# Design review: a minibinder against a bacterial acetyltransferase

The site on this bacterial acetyltransferase posed a problem of mixed chemistry. Leucine, isoleucine, methionine and phenylalanine side chains lay among lysines, arginines and an aspartate, and both ends of the chain offered exposed backbone. A binder had to cover the nonpolar surface while accommodating the charges and hydrogen-bonding groups around it.

Target sequence: MKLIFEPLRSTMERAAFACGEPALDAYLHRQARQDMDRAFATVIAACAYTDPEKIVGYYTLNAASIPLTDIPEDARRKMPRYSSIPAVCLGRLAVSREHQGKHMGTLLLIDALARSCRTELAWAVFFVEAKHDRAGDFYRKMMFQPFQDRPNSFWMHRKQAEAIVAKLRG

Starting 68-residue minibinder: SAFLVDEDFKKELRGKNAKDALLPFIGLIRYKYRLEQNEKAFEEGKQLAKELAKEFNIDVDVDKILSQ

Structure prediction before any mutation:
């Protein structure tokens, strides 16, 4: 199935989307369009090329900053001593229930990393808040590291994101 | 080649977390296929991943992972 990743369009079938996490379903149903209109988030939907109004999965990106002290000491030593670090937040990642167990979360994450690496705005850290332990396992397998003293939050240095994305040619 | 396999990547595969470096690469193979549906690039990527898994003794069944 060929996929298209694009900003959420008003014609996409948001109300029909169900991933099984009530907060993620409610967000897409009622809040995502407002956040886009107010520039609080970029919302990217994945749809099948042959059914472009049906949402298979979605993620959100927003600009953020994190305290330098949230970075583990061994990694912090290699960073400038600013009090906060420019960051990109993966605020949400959800897969439609009928498409779960098919590596769709990995595709959404890779698209998010690739999209973030194309921005001209500076950011040093890409981070995510995992909602539960299973989500945390997913991010650890994708080369994310835990923050210092922040349970269920994970981060990746921009250089690592670029190294992953650079393995694609053309 | 549709995928880059350079010395920096091979250095990751020699590390103690070799499987963690190979799995994102397999994810990229799937991602490019889902964007383009290029059968030749997909088979090339799968063959590269199998060769890397064998060369670096990584316990991953690439054919199984990439079969839907």
């Amino acid at each position: 199935m060929k996929l298209i990743f694009e900003p959420l369009r008003s014609t996409m079938e948001r109300a029909a989307f169900a991933c099984g996490e009530p907060a993620l379903d409610a967000y897409l149903h009622r809040q995502a369009r407002q956040d886009m209109d107010r520039a609080f988030a970029t919302v990217i939907a994945a749809c099948a090329y042959t059914d472009p109004e049906k949402i298979v999965g979605y993620y959100t990106l927003n600009a953020a900053s994190i305290p330098l002290t949230d970075i583990p000491e061994d990694a912090r030593r290699k960073m400038p001593r600013y009090s906060s670090i420019p960051a990109v937040c993966l605020g949400r990642l959800a897969v439609s229930r009928e498409h779960q167990g098919k590596h769709m979360g990995t595709l959404l994450l890779i698209d998010a990393l690739a999209r973030s690496c194309r921005t001209e705005l500076a950011w040093a850290v890409f981070f995510v808040e995992a909602k539960h332990d299973r989500a945390g396992d997913f991010y650890r397998k994708m080369m994310f590291q835990p923050f210092q003293d922040r349970p269920n939050s994970f981060w990746m240095h921009r250089k690592q994101a670029e190294a992953i994305v650079a393995k694609l040619r053309g | 080649s549709a995928f880059l396999v350079d010395e920096d990547f091979k250095k990751e595969l020699r590390g103690k977390n070799a499987k963690d470096a190979l799995l994102p690469f397999i994810g990229l193979i799937r991602y490019k296929y889902r964007l383009e549906q290029n059968e030749k690039a997909f088979e090339e990527g799968k063959q590269l991943a199998k060769e890397l898994a064998k060369e670096f003794n990584i316990d991953v069944d690439v054919d199984k992972i990439l079969s839907q």

All structures and outcomes here are computed predictions, and none has been tested experimentally. Each design was made from the best one so far, called the baseline, and compared with it. Mutations always refer to the binder.

At the start, the binder's second helix supplied most of the interface, while its N-terminal loop ran alongside target K167 to R169.

## 1. R34->M

Introducing R34->M left predicted binding about steady. In the second helix, methionine kept the arginine's contacts with target L3 and L107 and its backbone hydrogen bond to L3, and also reached target M1. Binder Q37 gained a hydrogen bond to the backbone of target M1, and binder Q68 to target H103. These additions brought no clear benefit, and the starting design remained the baseline.

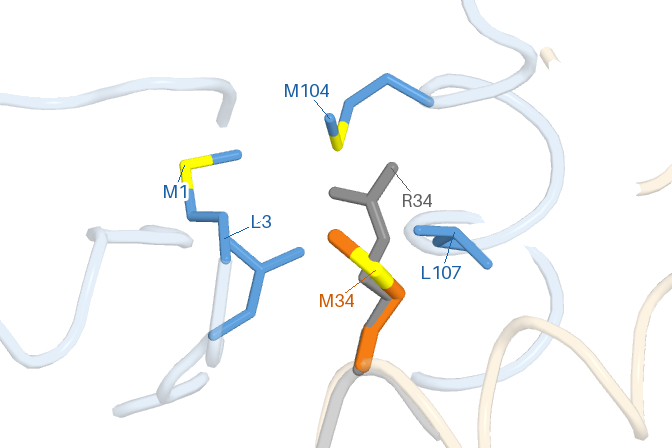
R34->M near target M1, L3, M104 and L107, with the old side chain in gray, the new one in orange and target residues in blue. The close-ups each come from a single predicted structure, whose polar contacts are dashed; the text follows the consensus of the predictions, so the two can differ.

## 2. D20->N

Applied to the baseline, D20->N strongly favored binding in the model. The aspartate, in the second helix, had only grazed target K141 and M143. Asparagine rested against K141 and hydrogen-bonded to the backbone of target R140. Elsewhere, binder P24 reached target I164, and binder Q68 bonded to target H103.

Aspartate might seem the natural partner for this basic stretch, but it had formed no salt bridge. A neutral amide is less costly to shield from water and can donate hydrogen bonds, which may explain the gain. This design became the baseline.

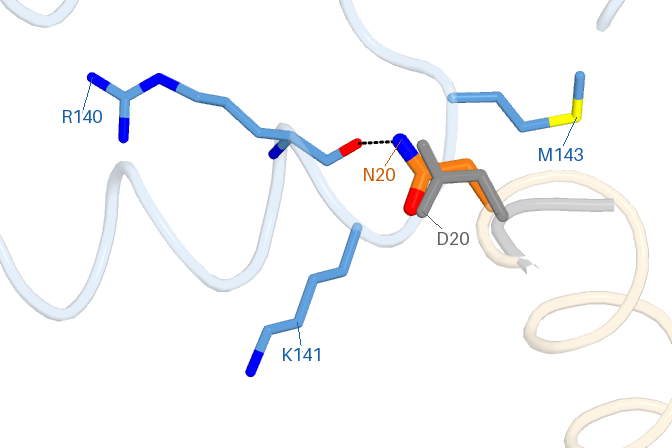
D20->N beside target R140, K141 and M143.

## 3. P24->Q

Swapping in P24->Q made the design a stronger predicted binder. Proline had lain against target M142, M143 and I164. Glutamine kept the I164 contact and hydrogen-bonded to the M142 backbone. That bond may have helped, as may removing a proline from the second helix.

Binder L4 also reached target A166, and binder K32 bonded to the backbone of target L168. Meanwhile binder A2, E12 and N20 lost their polar links to target R169, K167 and R140, respectively. The mutation was carried forward with D20->N.

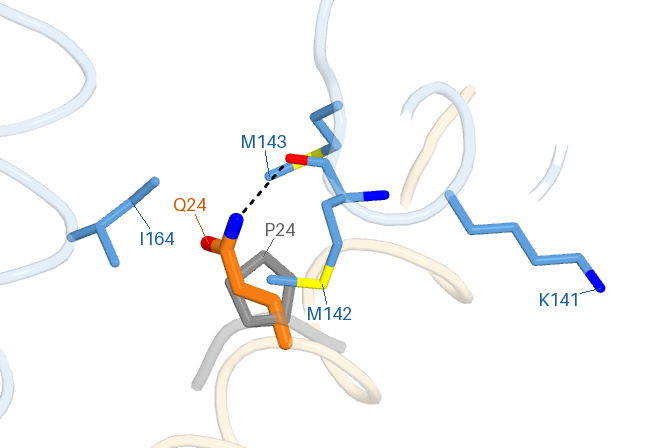
P24->Q beside target K141, M142, M143 and I164.

## 4. Y31->R

With Y31->R in place, the binder was expected to bind far worse. Tyrosine had extended from the second helix to target F5, L107, I110, D111 and L168, hydrogen-bonding to D111. The variant could not be placed reliably, so its contacts were unknown. Arginine could in principle pair with D111, but its charged tip probably suited the nonpolar surroundings much less than an aromatic ring did. Tyrosine stayed.

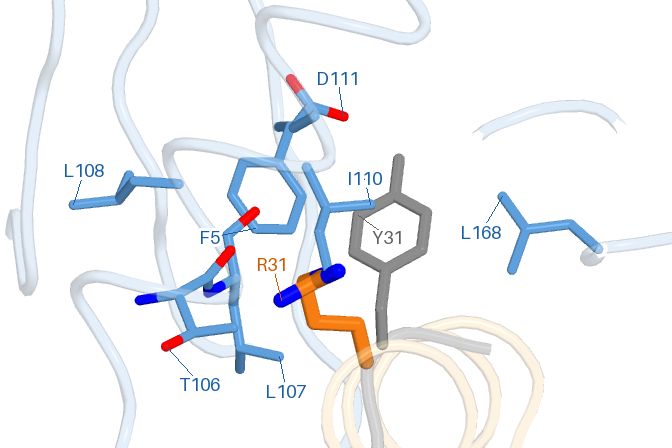
Y31->R laid onto the earlier design's pose, with target F5, T106, L107, L108, I110, D111 and L168.

## 5. N20->D

On the reversion N20->D, computed binding deteriorated sharply against the baseline. Asparagine had leaned on target K141, whereas the aspartate variant yielded no dependable complex. The hydrogen bond to target R140 was already absent from this baseline, so that bond alone could not explain the preference for asparagine. An unfavorable negative charge here would fit both this result and design 2. Asparagine was kept.

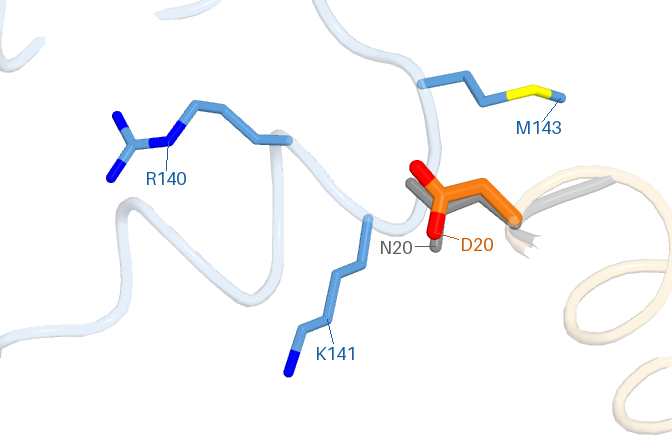
N20->D superimposed on the earlier design's pose, with target R140, K141 and M143.

## 6. S1->W

After S1->W, the binder was predicted to bind much more loosely. The serine at the tip of the N-terminal loop had only brushed target R169, and the variant's placement was uncertain. A bulky indole may have disturbed the neighboring backbone pairing, but serine's marginal contact did not explain so large a loss. The mutation was dropped.

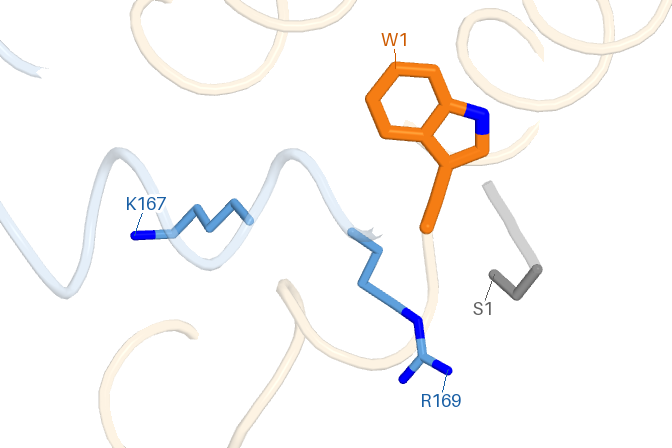
S1->W laid onto the earlier design's pose, with target K167 and R169.

## 7. L28->F and I65->V

Introducing L28->F and I65->V together gave much looser modelled binding. Binder L28, in the second helix, had nestled among target I110, I164, K167 and L168, while binder I65, in the fourth, scarcely met target H103. No trustworthy arrangement emerged for the variant. Crowding by the phenyl ring seemed the likelier cause, although the mutations were not separated. Neither was retained.

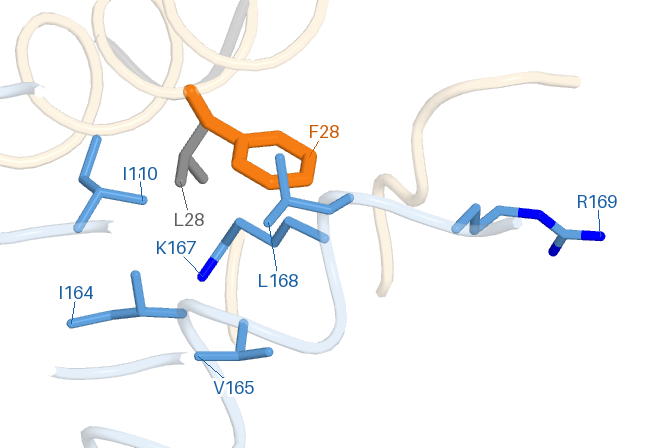
L28->F overlaid on the earlier design's pose, with target I110, I164, V165, K167, L168 and R169.

## 8. R34->V

Applied to the baseline, R34->V strongly disfavored predicted binding. Arginine had contacted target L3 and L107 and bonded to the backbones of target M1 and L3. The valine variant could not be positioned with confidence. Since methionine had been tolerated, losing the charge was an unlikely explanation, and valine may simply have been too short to cover this patch. The baseline was unchanged.

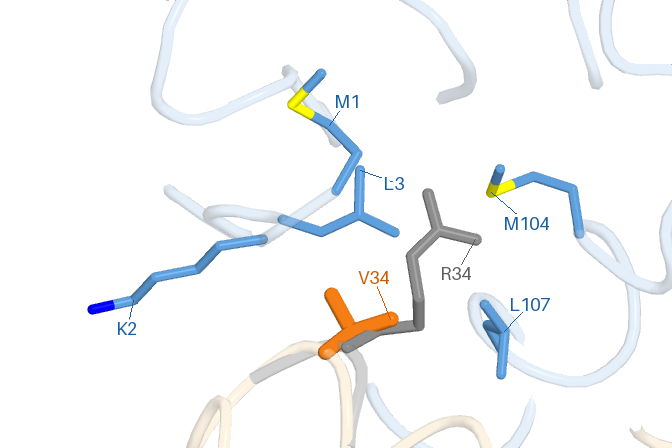
R34->V laid onto the earlier design's pose, with target M1, K2, L3, M104 and L107.

## 9. A21->Y and L35->F

Swapping in A21->Y and L35->F, both in the second helix, left a weaker binder in the prediction. Tyrosine settled against target M143, which alanine had hardly reached, but phenylalanine only skimmed target L3 and F5, giving up leucine's packing against F5.

Binder E12 regained its salt bridge to target K167, and binder N17 reached M143. Binder R30 left target L107 and bonded to target H103, while binder Q68 lost its bond there. A poorer fit at binder position 35 may have outweighed the gains, but neither mutation was isolated. Both were discarded.

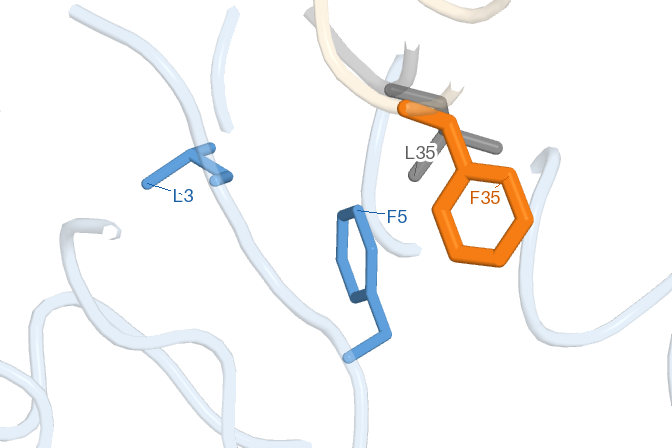
L35->F beside target L3 and F5.

## 10. R30->M and R34->I

With R30->M and R34->I in place, the binder was expected to bind about the same. Binder M30, in the second helix, stayed against target H103 but lost target L107. Binder I34 gave up the bond to target M1, preserved the backbone pairing with target L3, and covered target L3, F5 and L107. Binder N20 also reached target M143.

Isoleucine branches at the same carbon as valine, so branching alone seemed unlikely to explain design 8. Its extra carbon may have supplied enough reach, though R30->M could have compensated. The pair was not adopted.

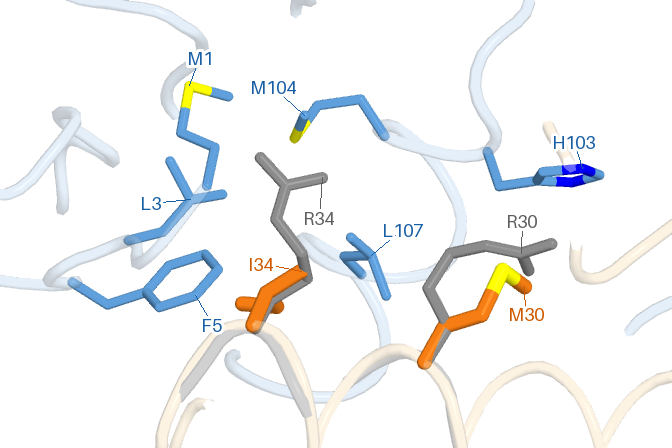
R34->I and R30->M with target M1, L3, F5, H103, M104 and L107.

## 11. R30->L

With R30->L, computed binding held roughly steady against the baseline. Leucine contacted target H103 and L107 as arginine had, suggesting that the position offered mainly aliphatic surface and did not need a charge. Binder N20 gained contact with target M143, while binder Q68 lost its bond to H103. Arginine remained in the baseline.

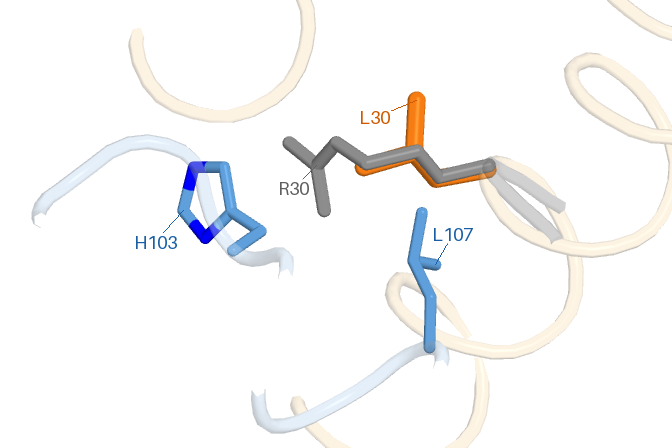
R30->L beside target H103 and L107.

## 12. L28->W

After L28->W, predicted binding was far looser. Leucine had fitted among target I110, I164, K167 and L168, and the tryptophan variant had no reliable bound arrangement. Together with design 7, this suggested a snug recess with room for leucine but too little for an aromatic ring. Leucine was retained.

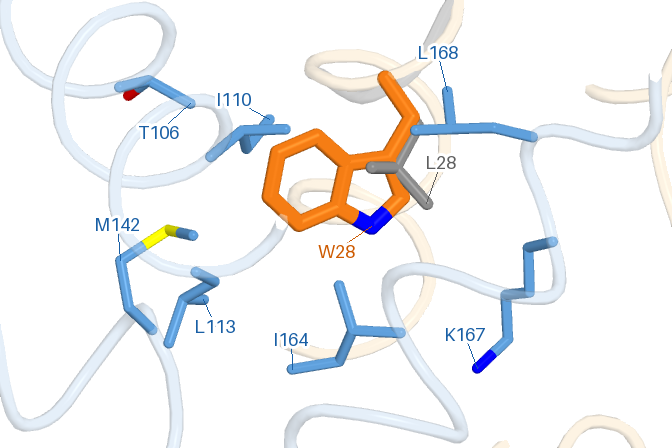
L28->W overlaid on the earlier design's pose, with target T106, I110, L113, M142, I164, K167 and L168.

## 13. Q24->V and R34->M

Introducing Q24->V and R34->M gave tighter modelled binding. Valine traded glutamine's hydrogen bond for nonpolar contact with target M142 and M143, while still meeting target I164. Methionine lay against target M1 instead of bonding to its backbone, and kept the interactions with target L3 and L107.

Binder A2 recovered its backbone pairing with target R169, binder E12 regained its salt bridge to target K167, and binder Q37 bonded to the M1 backbone. The links from binder L4 to target A166 and from binder K32 to the target L168 backbone disappeared.

R34->M had been neutral alone, which hinted at a role for valine, but that was on a different baseline, so the gain could be assigned only to the pair. Both were carried forward.

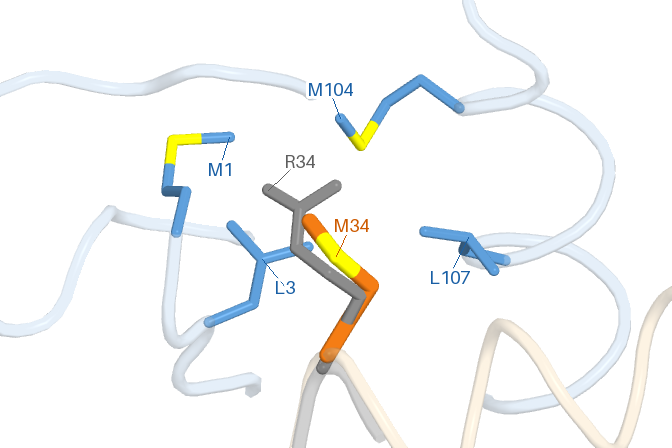
R34->M beside target M1, L3, M104 and L107.

## 14. L35->Y and E36->I

Applied to the new baseline, L35->Y and E36->I strongly disfavored binding in the model. At the end of the second helix, tyrosine kept contact with target F5 and added target I4. Glutamate had grazed target G170, whereas isoleucine found no lasting partner.

Binder A2, F3 and Q37 lost their respective links to target R169, L168 and M1, although binder L4 reached target A166 and binder K32 bonded to the L168 backbone. These scattered changes suggested that the pair had shifted how the binder sat. Neither mutation was kept.

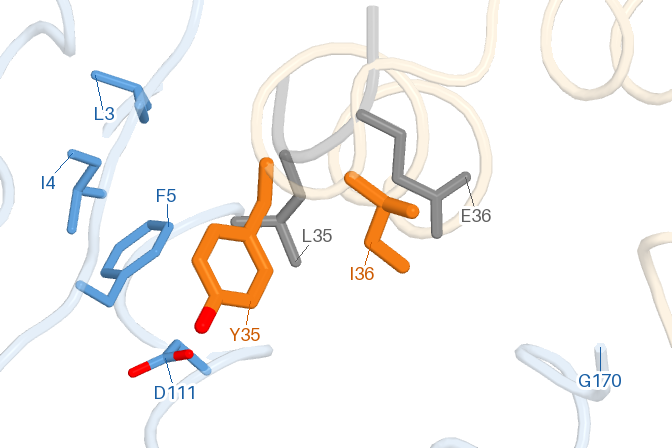
L35->Y and E36->I with target L3, I4, F5, D111 and G170.

## 15. F3->Q

Swapping in F3->Q produced a weaker predicted binder. Phenylalanine had rested on target L168, but glutamine made no consistent contact. Binder A2 and L4 lost their backbone bonds to target R169 and K167, and L4 also came away from R169. Binder K32 gained a bond to the backbone of target G170. The ring probably helped hold the N-terminal loop in register, and it stayed in the baseline.

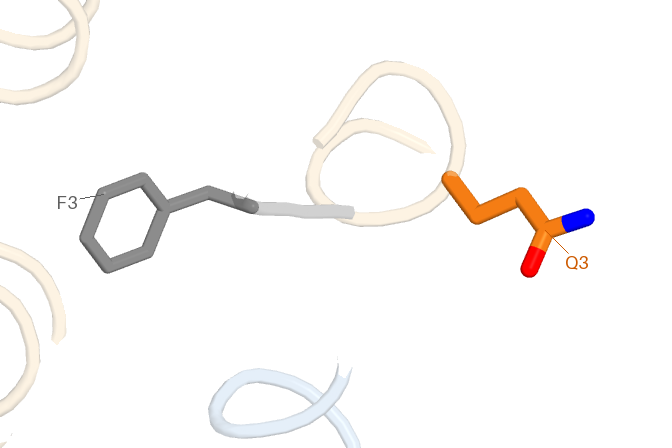
F3->Q with the old binder laid onto the new pose and no target residue close enough to be drawn.

## 16. Q37->I

With Q37->I in place, the binder was expected to bind worse. In the loop after the second helix, isoleucine still contacted target K2 but could not reproduce glutamine's hydrogen bond to the backbone of target M1. No other contacts changed, making that bond the most plausible explanation. Glutamine was retained.

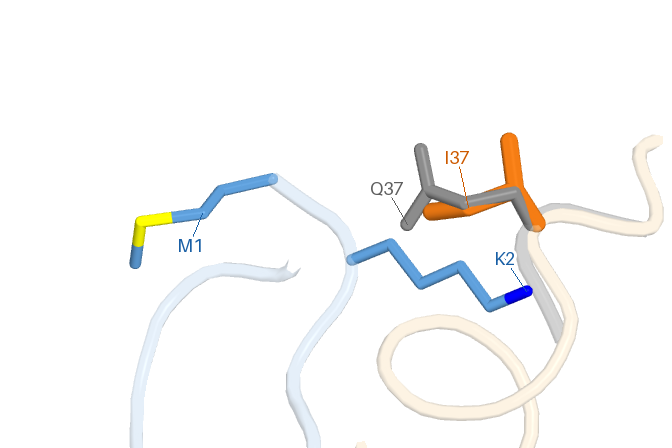
Q37->I beside target M1 and K2.

## The resulting binder and the target's preferences

Design 13 was the best overall. It differed from the start by D20->N, P24->V and R34->M, and was predicted to bind far better, with a confidently modelled interface.

Final sequence: SAFLVDEDFKKELRGKNAKNALLVFIGLIRYKYMLEQNEKAFEEGKQLAKELAKEFNIDVDVDKILSQ

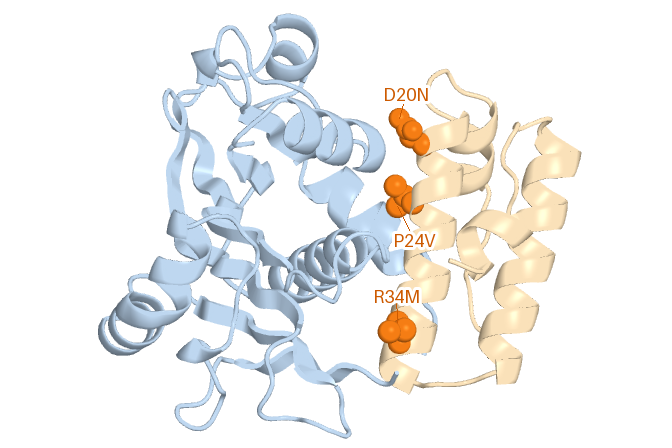
The whole final complex, with the target in pale blue, the binder in pale orange and the side chains that differ from the start as orange spheres.

The predictions favored an interface carried by the binder's second helix, with leucine at 28 between target I110, I164 and L168, and tyrosine at 31 combining ring packing with a hydrogen bond to target D111. Around that core, they favored a neutral amide at binder position 20, and valine at 24 together with methionine at 34. Binder position 34 also tolerated arginine or, alongside R30->M, isoleucine, and position 30 accepted arginine or an aliphatic replacement. At the edges, they favored keeping binder F3 against target L168, with the backbone pairing on either side, and binder Q37 bonded to the backbone of target M1.

The changes to avoid, according to the predictions, were aspartate at binder position 20, arginine at 31, valine at 34, tryptophan at 1 or 28, glutamine at 3 and isoleucine at 37. Phenylalanine at 28 and aromatic residues at 35 were also suspect, although each was tried only with another mutation. Every design that added an aromatic ring was predicted to bind worse, so modest, well-fitted nonpolar side chains, with amides near exposed target backbone, appeared to suit this site best.